Student: One residue dominates this site for me: an arginine in the middle of a helix, surrounded by more arginines and reachable from both chains of the antibody. Here are the sequences, numbered straight along each chain.
Target, a YlxR family protein from Actinomycetes: MRTCVGCRHRTSNSELLRVVAESGPSGSVAVPDPGRRRRGRGAWVHPDPKCLRRAERRRAFPRALRVAGPVDTSVVQEHLSGRSSGQGAHVMTDAGSVPRQASEGKQVDPS
Starting antibody Fv, VH and VL: VH: QVQLVQSGAEVKKPGASVKVSCKASGYTSTGYYFVWVRQAPGQGLEWMGDLSWFFGFAFYSENFKGRVTMTRDTSTSTVYMELSSLRSEDTAVYYCARLNTTNPDDVHWGQGTLVTVSS VL: DIQMTQSPSSLSASVGDRVTITCQASQDDDGFSSWYQQKPGKAPKLLIYYTEILVDGVPSRFSGSGSGQDYTLTISSLQPEDFATYYCLQSSFDSNTFGQGTKLEIK

In silico complex, binder last:
């Protein structure tokens, strides 16, 4: 169980997006961590743009992430729009092996 | 160099609606919100609501919830505030402002729109 | 919505004085206060956000403080150009609320 920093409701971790702080060119950046693999202090928010706005309105991210100054949430906003999932799909995957040849054996990129 | 240009003054009768536009010059990105604030003659400022530019949703003050609607048109970089069921108490200057959640110093105001409600 | 009680409603002071304006929120919402200056016929100007952070270009004689329900704007040495009306703005979950304003007159 975790508390959404936006609406302050306590709910299952499975219902929330974990967000961590990272350094960016202009200060701290909130970075989505949907896989829960990033190290450091996390904040938890419903994956709902209204809860993101509630958190911004109340200065919740600087407090929860323990960083000074404003926190850039644009990457979280883009994540909530679904844009980041589309971006990944457009990268040419290959990885492949090389050649031989072959026209056969086009490898599907691992997911 | 961002400028917010609002529509011109309006005179309305009680019971009518008014829709004020606010056009932003320059680029508006994912981190921006548009706020509407009004000021009746000789009175203080009153927050009406704010609109997410990127997502298009708005939060409204309870004093206006049910009478106010905020929308945007991304193709013209314009936001709108519509206030319905007008009363004489709604006579005020209506301001729009653009705010940046990433940089609170990045705030710009429109010039204001006088709406007069009289019988 | 949170109610904001701003005081005083008006204030007369001399150049060089220390001026203090207060706002009290009706409940503690873990929010913060912003402070705006407005001169006649002009749109409001943001001075302070996140309770205590000065906007770039705002003179250092302005400062903000507070927490919980009580917030303060201070002008440490009043200047003639500080004649204006001042408003606090409290941010909360779904809304913002302005205080009633303080008209500052300079003698």
């Amino acid at each position: 169980m975790r508390t959404c920093v936006g609406c302050r409701h306590r709910t299952s971790n499975s219902e929330l997006l974990r967000v961590v702080a990272e350094s960016g060119p202009s200060g701290s950046v909130a970075v989505p961590d949907p896989g829960r693999r990033r190290r450091g202090r996390g904040a938890w928010v419903h994956p709902d743009p209204k809860c993101l706005r509630r958190a911004e309105r109340r200065r919740a991210f600087p407090r929860a992430l323990r960083v000074a100054g404003p926190v850039d949430t644009s990457v979280v906003q883009e994540h909530l729009s679904g844009r980041s999932s589309g971006q990944g799909a457009h990268v040419m995957t290959d990885a492949g092996s090389v050649p031989r040849q072959a026209s056969e054996g086009k490898q599907v990129d691992p997911s | 160099q961002v400028q917010l240009v609002q529509s011109g003054a309006e005179v309305k009768k009680p019971g009518a609606s008014v829709k004020v536009s606010c056009k932003a010059s320059g680029y508006t990105s994912t981190g921006y919100y548009f706020v509407w604030v009004r000021q009746a003659p000789g009175q203080g400022l009153e927050w009406m609501g704010d609109l997410s530019w990127f997502f298009g949703f708005a939060f409204y003050s309870e004093n206006f919830k049910g009478r106010v609607t905020m929308t945007r048109d991304t193709s013209t970089s314009t936001v709108y505030m519509e206030l319905s069921s007008l009363r004489s108490e709604d006579t005020a200057v209506y301001y729009c402002a653009r705010l940046n959640t990433t940089n609170p110093d990045d705030v710009h105001w429109g010039q204001g729109t006088l709406v007069t409600v009289s019988s | 919505d949170i109610q904001m009680t701003q005081s005083p409603s008006s204030l007369s002071a001399s150049v060089g004085d220390r001026v203090t304006i207060t706002c009290q929120a009706s409940q503690d919402d873990d929010g913060f206060s912003s402070w705006y200056q407005q001169k006649p016929g002009k749109a409001p100007k943001l001075l302070i956000y996140y309770t205590e952070i000065l906007v770039d270009g705002v003179p250092s004689r302005f400062s903000g403080s507070g927490s919980g329900q009580d917030y303060t704007l201070t002008i440490s040495s009043l200047q003639p150009e500080d004649f204006a009306t001042y408003y606090c703005l409290q941010s909360s979950f779904d809304s913002n609320t302005f205080g009633q304003g303080t008209k500052l007159e300079i003698k």
The arginine I mean is Arg57 of the target. What holds it at the start?

Tutor: VH Asp50 forms a salt bridge with it and with target Arg53, while the backbone of VL Phe93 hydrogen-bonds to it. Around that core, VL Asp94 pairs with target Arg54, VL Asp30 pairs with target Arg8 and Arg63, and a row of VH phenylalanines covers the neighboring helices. Every structure and every binding result we discuss is computed; none has been measured, so real binding remains unknown.

Student: The first candidate is VH Y33E with VL D94Y. Tyr33 rests against target Arg53 and hydrogen-bonds to target Glu56; Asp94 has its salt bridge with target Arg54. What happens?

Tutor: Predicted binding is far weaker, and the starting design stays the running best. The model finds no reliable placement for this candidate, so there are no new contacts to read. One likely factor is charge: Tyr94 cannot replace the salt bridge to Arg54, and Glu33 would sit near the target's own Glu56. The pair is never separated, so neither replacement can be blamed alone.

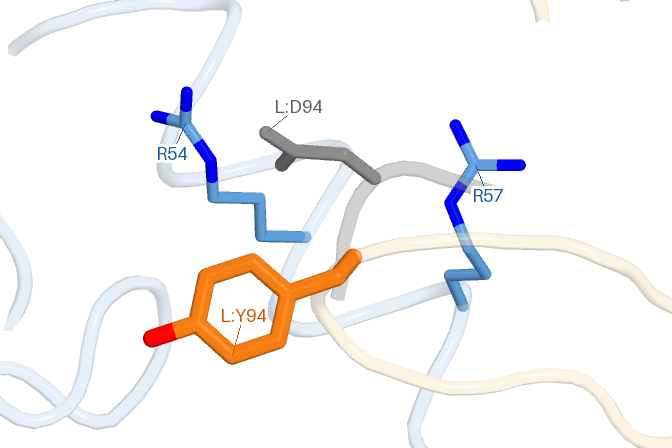
VL D94Y modelled onto the earlier pose, near target Arg54 and Arg57: old side chain gray, new one orange, target residues blue. Dashes in these pictures mark polar contacts in a single prediction; the discussion ignores those that don't recur across predictions.

Student: Next is a single replacement, VH F59Y. Phe59 lies against target Lys50, Arg53 and Arg54, and tyrosine only adds a hydroxyl. Is that tolerated?

Tutor: No, this is a far poorer predicted binder, and Phe59 stays. Again no trustworthy pose emerges. The added hydroxyl may be poorly accommodated where the plain ring fits, but the contacts cannot show that.

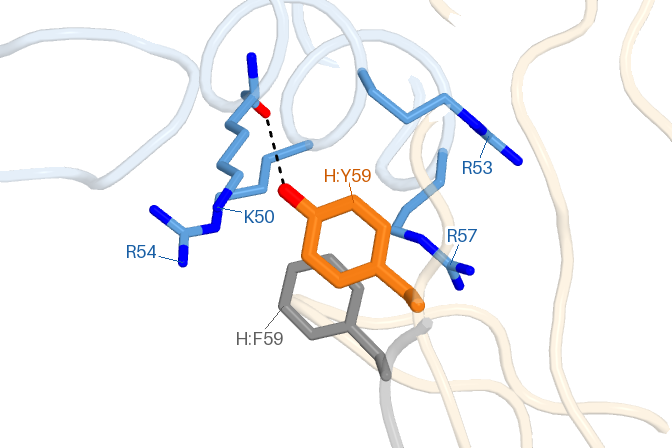
VH F59Y beside target Lys50, Arg53 and Arg54.

Student: Now four together: VH G31L/F55Y/F57Y and VL S95T. Gly31 only grazes target Gln77, and Ser95 only grazes Arg57. Phe55 covers target Pro49, Gln77, Leu80 and Ser81, while Phe57 covers Pro49, Lys50 and Arg53.

Tutor: The set is predicted to diminish binding, so none of it is carried forward. Leu31 now meets target Ser74, and Thr95 changes little. Tyr55 and Tyr57 both gain hydrogen bonds to the target's backbone, but Tyr55 loses Leu80 and Ser81, and Tyr57 loses Arg53. Elsewhere, VH Tyr33 and Thr102 drop their hydrogen bonds to Glu56 and Asp72. A plausible reading is that the new polar contacts don't repay the lost ones, though the four replacements can't be ranked.

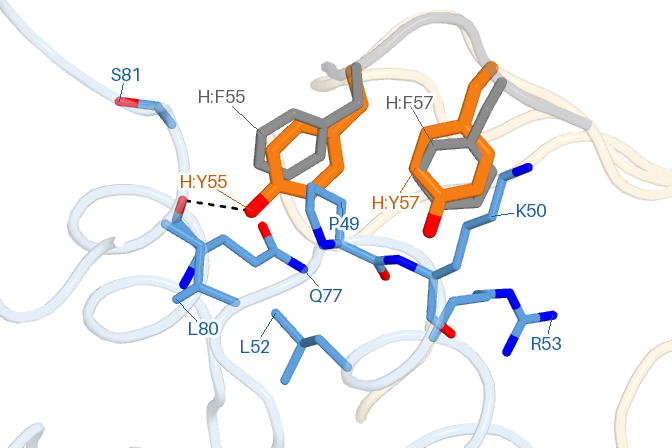
VH F55Y and F57Y beside target Pro49, Lys50, Gln77 and Leu80.

Student: VL Y50E comes alone. Tyr50 sits against target Arg59 and Pro70. With so much arginine nearby, an acid looks tempting.

Tutor: Yet predicted binding is weaker, and Tyr50 remains. Glu50 does form a salt bridge with Arg59, but it loses contact with Pro70, and VH Tyr33 loses its hydrogen bond to Glu56. Probably the ring's broad surface, shared between an arginine and a proline, is worth more here than one added charge pair.

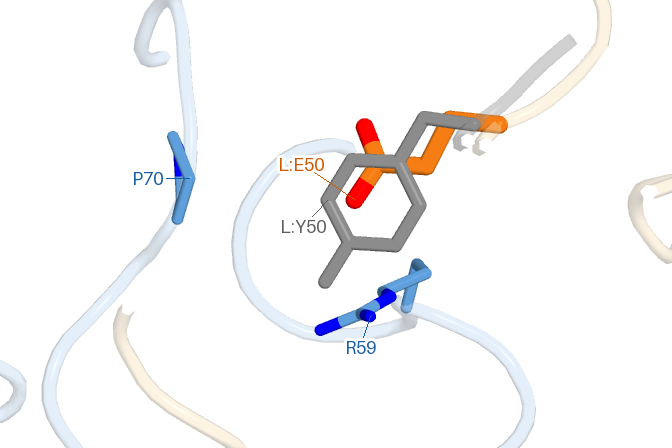
VL Y50E beside target Arg59 and Pro70.

Student: Then another foursome: VH T30L/D50W and VL D29W/F32E. Thr30 touches target Ser74, Gln77 and Glu78 lightly; Asp50 bridges Arg53 and Arg57; the backbone of Asp29 hydrogen-bonds to Arg58; Phe32 lies against Arg58 and Arg59.

Tutor: That candidate is a far poorer predicted binder, with no dependable pose. The running best is unchanged. Losing the acid at VH 50 removes the charge partner of two arginines, which may well contribute, but the other three replacements are tangled up with it.

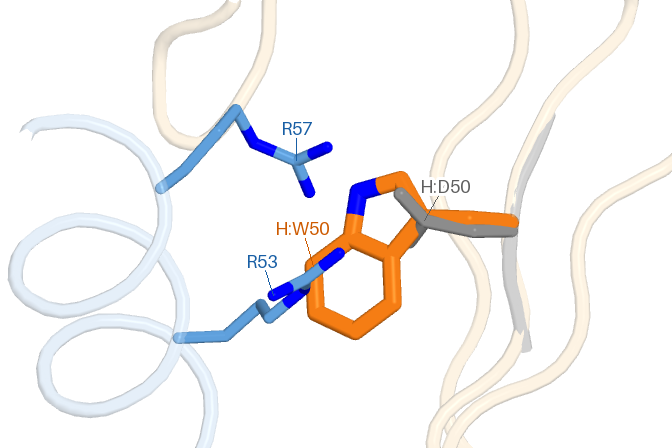
VH D50W modelled onto the earlier pose, beside target Arg53 and Arg57.

Student: VH N103R, by itself. Asn103 has no steady contact with the target. Does adding a positive charge matter against such a basic protein?

Tutor: It is predicted to boost binding, and Arg103 joins the running best. Oddly, Arg103 has no steady target contact either. The pose shifts: VH Tyr33 trades its hydrogen bond to Glu56 for one to Arg53, and VH Thr102 gives up its hydrogen bond to Asp72 but now rests against Val71 and Thr73. These contacts don't explain the gain.

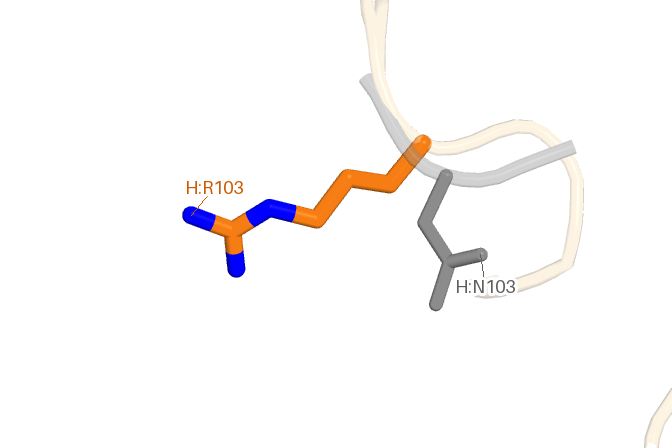
VH N103R, with no target residue close enough to be drawn.

Student: On that new background comes VH F57S alone. Phe57 still covers target Pro49, Lys50 and Arg53.

Tutor: Predicted binding is far weaker, so Phe57 is kept. The model no longer places the antibody with any confidence. Serine is small and polar, so it likely leaves the surface that the ring covered exposed. Because nothing else changes, this result belongs to position 57.

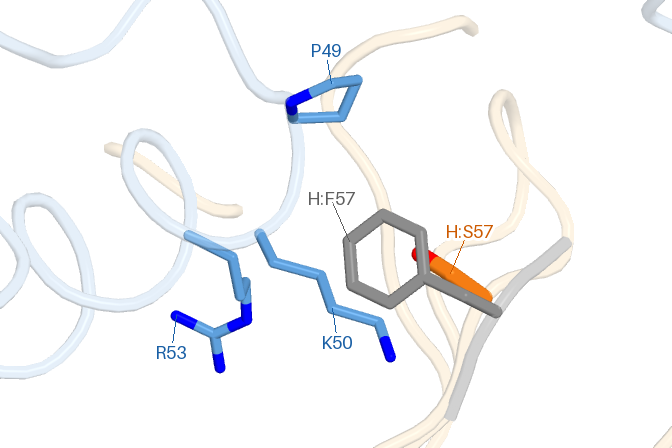
VH F57S modelled onto the earlier pose, beside target Pro49, Lys50 and Arg53.

Student: Next, VH G31N/F55W and VL S91V/F93N. Gly31 brushes Gln77; Phe55 covers Pro49, Gln77, Leu80 and Ser81; Ser91 sits against Arg57; Phe93 lies on Arg8 and Arg58, with its backbone bonded to Arg57.

Tutor: This candidate is a better predicted binder, and all four replacements are carried forward. Trp55 keeps the same four target neighbors, Val91 still meets Arg57, and Asn31 lightly touches Asp72 and Ser74. Asn93 leaves Arg8 but reaches Arg54, and its side chain hydrogen-bonds to Arg58 while the backbone bond to Arg57 persists. A polar side chain suits an arginine there, and a larger ring may suit position 55, but the credit is shared.

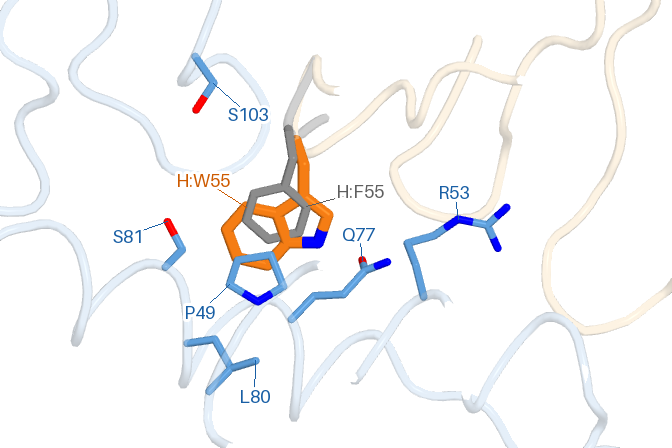
VH F55W beside target Pro49, Gln77, Leu80 and Ser81.

Student: Then VH T30P/W55F/F57D with VL N93S. Thr30 hydrogen-bonds to Gln77 through backbone and side chain; Trp55, Phe57 and Asn93 have the contacts you've described.

Tutor: Predicted binding is weaker, and the running best stands. Pro30 keeps only the backbone bond, Phe55 loses Ser81, Asp57 touches only Lys50, and Ser93 loses the side-chain bond to Arg58. Each replacement gives something up. The short, charged Asp57 probably can't cover what the phenylalanine did, but its share of the loss is unknown.

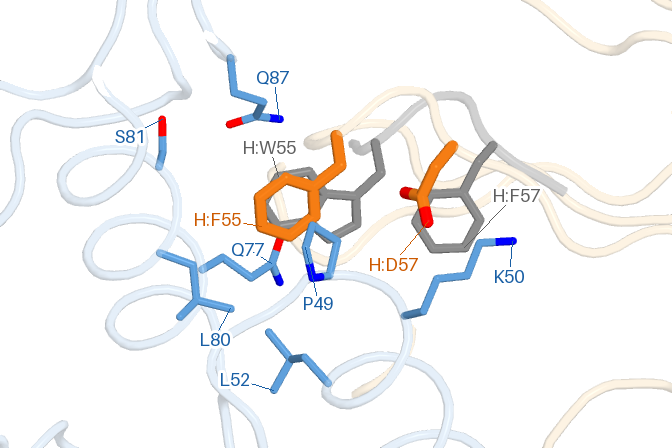
VH W55F and F57D beside target Pro49, Lys50, Gln77 and Leu80.

Student: VH W55L/G56Q/F57D/T101D is all heavy chain. Trp55 and Phe57 are as before, Gly56 has no steady contact, and Thr101 skims Arg53 and Glu56.

Tutor: It is a far poorer predicted binder, without a convincing pose, and nothing is adopted. Two aromatic rings disappear at once, which plausibly strips away much of the cover over the helices. Asp101 would also put a negative charge near Glu56, and the four effects can't be separated.

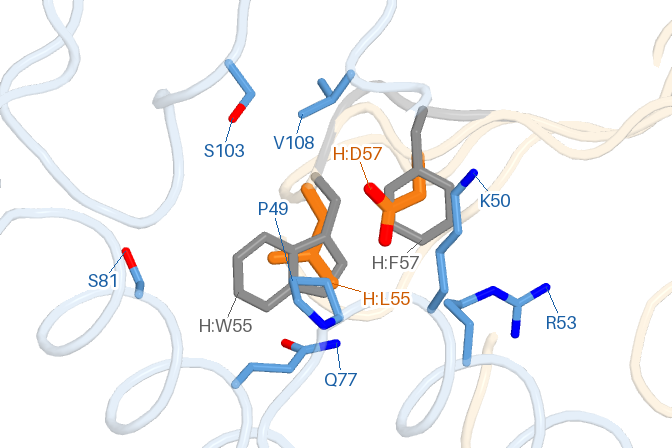
VH W55L and F57D modelled onto the earlier pose, beside target Pro49, Lys50, Arg53 and Gln77.

Student: A gentle one now: VH D50E. Asp50 holds its salt bridge with Arg53 and Arg57, and glutamate has the same charge on a longer side chain.

Tutor: Predicted binding is essentially unchanged, so Asp50 stays. Glu50 keeps both arginines and also lies against Arg57, while VL Asp29 gains a salt bridge with Arg8. Retained charge is the likely reason the swap is tolerated.

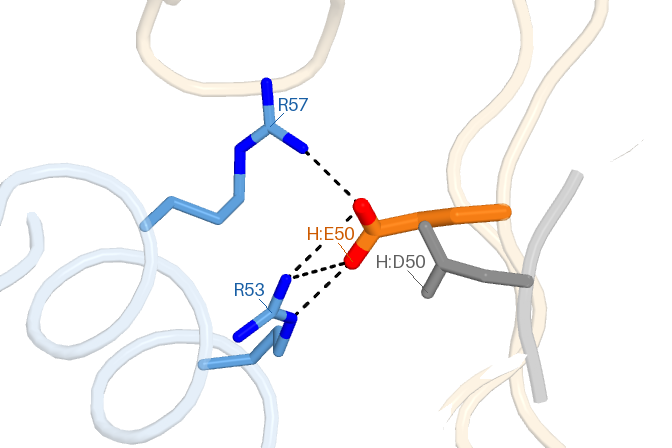
VH D50E beside target Arg53 and Arg57.

Student: What about VH G56E/F57I with VL Y50Q/N93F? Gly56 is free of the target, Phe57 covers Pro49, Lys50 and Arg53, Tyr50 now meets only Arg59, and Asn93 contacts Arg54, Arg57 and Arg58.

Tutor: Predicted binding is far weaker, and all four are dropped. Ile57 loses Arg53, Gln50 still meets Arg59, and Glu56 remains without a steady contact. Phe93 gains Cys7 and Arg8 but loses the side-chain hydrogen bond to Arg58. So many contacts survive that they don't explain the size of the drop.

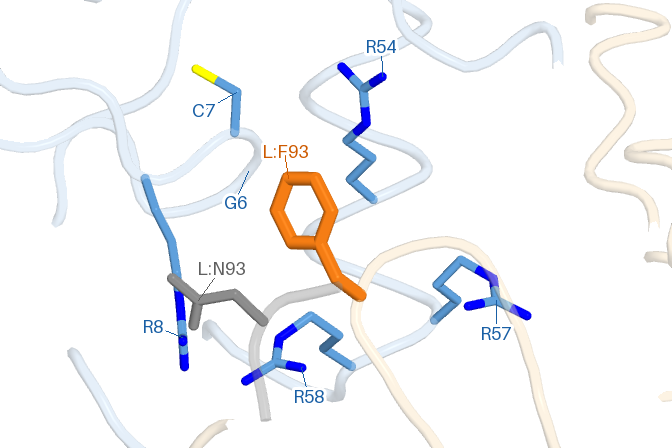
VL N93F beside target Cys7, Arg8, Arg54 and Arg58.

Student: VH T30E/W55I next. Thr30 hydrogen-bonds to Gln77, and Trp55 spreads over Pro49, Gln77, Leu80 and Ser81.

Tutor: The pair is predicted to diminish binding severely, and no reliable pose appears. The running best holds. Isoleucine is greasy but lacks the breadth of an aromatic ring, a likely weakness at 55; Glu30 may contribute too.

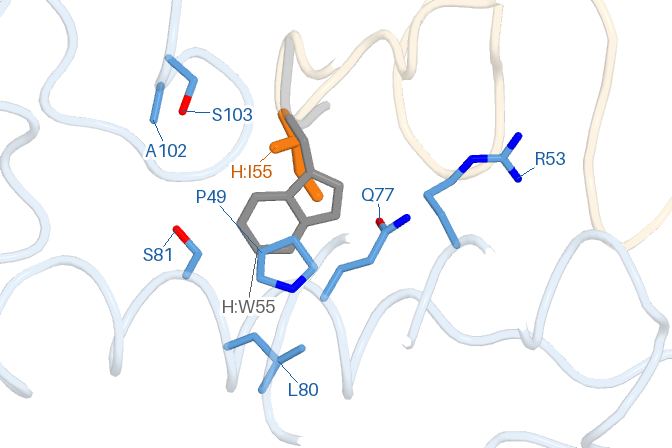
VH W55I modelled onto the earlier pose, beside target Pro49, Gln77, Leu80 and Ser81.

Student: VH Y33F/F57Y with VL D29P/S92G, then. Tyr33 rests on Arg53, Phe57 is as before, the backbone of Asp29 bonds to Arg8 and Arg58, and Ser92 just reaches Arg57.

Tutor: This is a poorer predicted binder, so it is set aside. Phe33 still meets Arg53 and Gly92 still grazes the arginines, but Tyr57 keeps only Lys50 and Pro29 has no steady contact. VL Asp30 gains a salt bridge with Arg8, evidently without making up the difference. Lost contacts at 57 and 29 are the likeliest causes, unseparated.

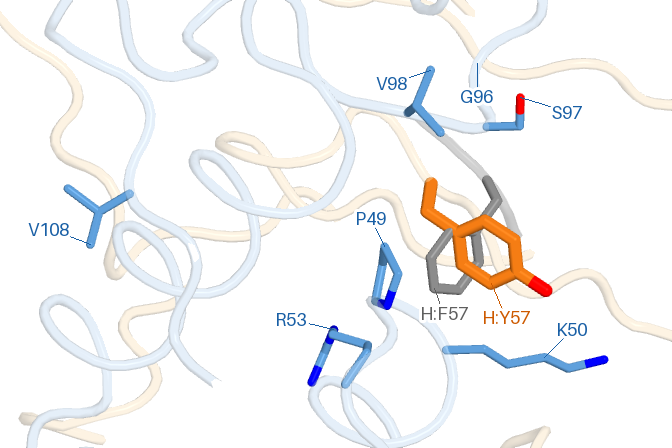
VH F57Y beside target Pro49, Lys50 and Arg53.

Student: VH T102A with VL N96S trims two side chains. Thr102 lightly touches Pro70, Val71 and Asp72; Asn96 hydrogen-bonds to Arg57.

Tutor: Predicted binding is stronger, and both replacements enter the running best. Ala102 rests against Asp72, and Ser96 keeps the bond to Arg57. Nearby, VH Asn31 gains a hydrogen bond to Asp72 and VH Pro104 meets Pro70 again. The smaller alanine may let the loops settle closer, though the two replacements are untested apart.

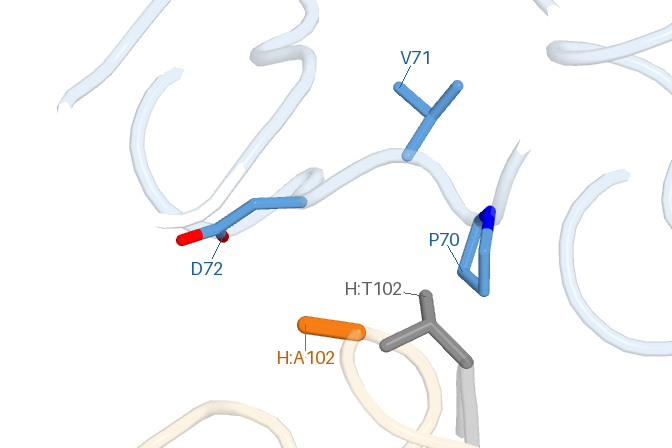
VH T102A beside target Pro70, Val71 and Asp72.

Student: And VH T28I/T30S? Thr28 has no steady contact, while the backbone of Thr30 hydrogen-bonds to Gln77.

Tutor: The prediction barely moves, so the threonines stay. Ile28 still makes no steady contact; Ser30 keeps the backbone bond and adds one from its side chain. Serine is a small, polar stand-in for threonine, which fits the lack of change.

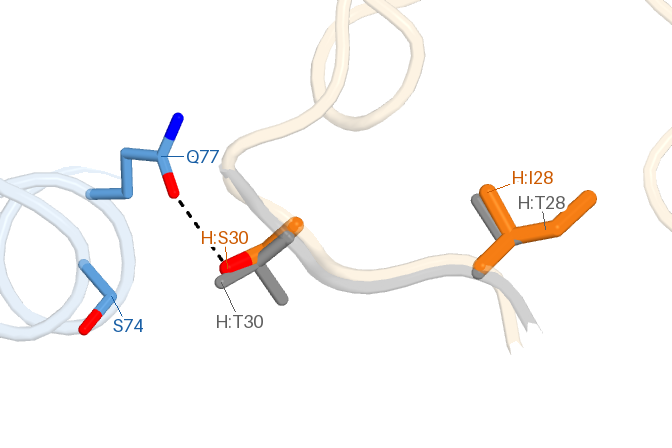
VH T28I and T30S near target Ser74 and Gln77.

Student: Which design finishes on top?

Tutor: The one carrying VH G31N/F55W/T102A/N103R and VL S91V/F93N/N96S. It is a far better predicted binder than the start.
Final antibody Fv, VH and VL: VH: QVQLVQSGAEVKKPGASVKVSCKASGYTSTNYYFVWVRQAPGQGLEWMGDLSWFWGFAFYSENFKGRVTMTRDTSTSTVYMELSSLRSEDTAVYYCARLNTARPDDVHWGQGTLVTVSS VL: DIQMTQSPSSLSASVGDRVTITCQASQDDDGFSSWYQQKPGKAPKLLIYYTEILVDGVPSRFSGSGSGQDYTLTISSLQPEDFATYYCLQVSNDSSTFGQGTKLEIK

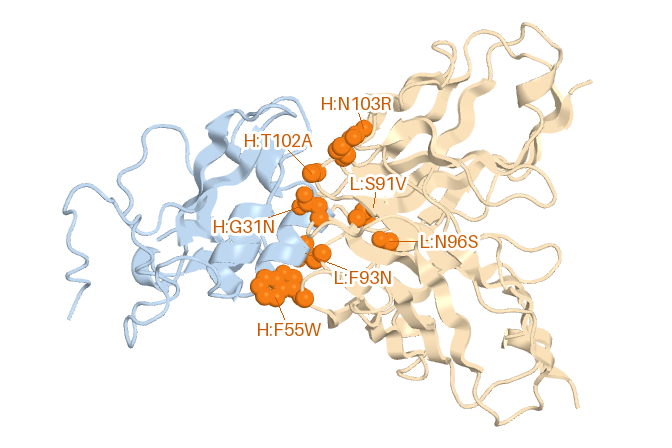
The whole final complex, target pale blue and binder pale orange, with side chains that differ from the start as orange spheres.

Student: So what does this target want from a binder?

Tutor: The predictions favor acids facing the arginines at chosen points. VH 50 needs a negative charge, and aspartate or glutamate serves equally. VL Asp94 pairs with Arg54, and its only replacement falls in a failing pair. VL Asp30 pairs with Arg58 and Arg63 in the final model, but is never varied.

Between those charges the target wants flat aromatic cover. Keep phenylalanine at VH 57: serine alone is very damaging, and tyrosine, aspartate and isoleucine appear only in losing groups. Keep it at VH 59 too, where even tyrosine fails. VH 55 seems to prefer tryptophan, though every test there comes in company. VL 50 favors tyrosine; glutamate alone is worse despite its new salt bridge.

At VL 93, asparagine looks well suited to Arg58, again judged only within groups. Small residues do well at VH 102 and VL 96, tested together, and VH 30 accepts serine. Arginine at VH 103 helps by itself, for reasons the contacts don't reveal.

Avoid small or acidic side chains at VH 57, and avoid assuming that any acid near an arginine will help. What it replaces matters just as much.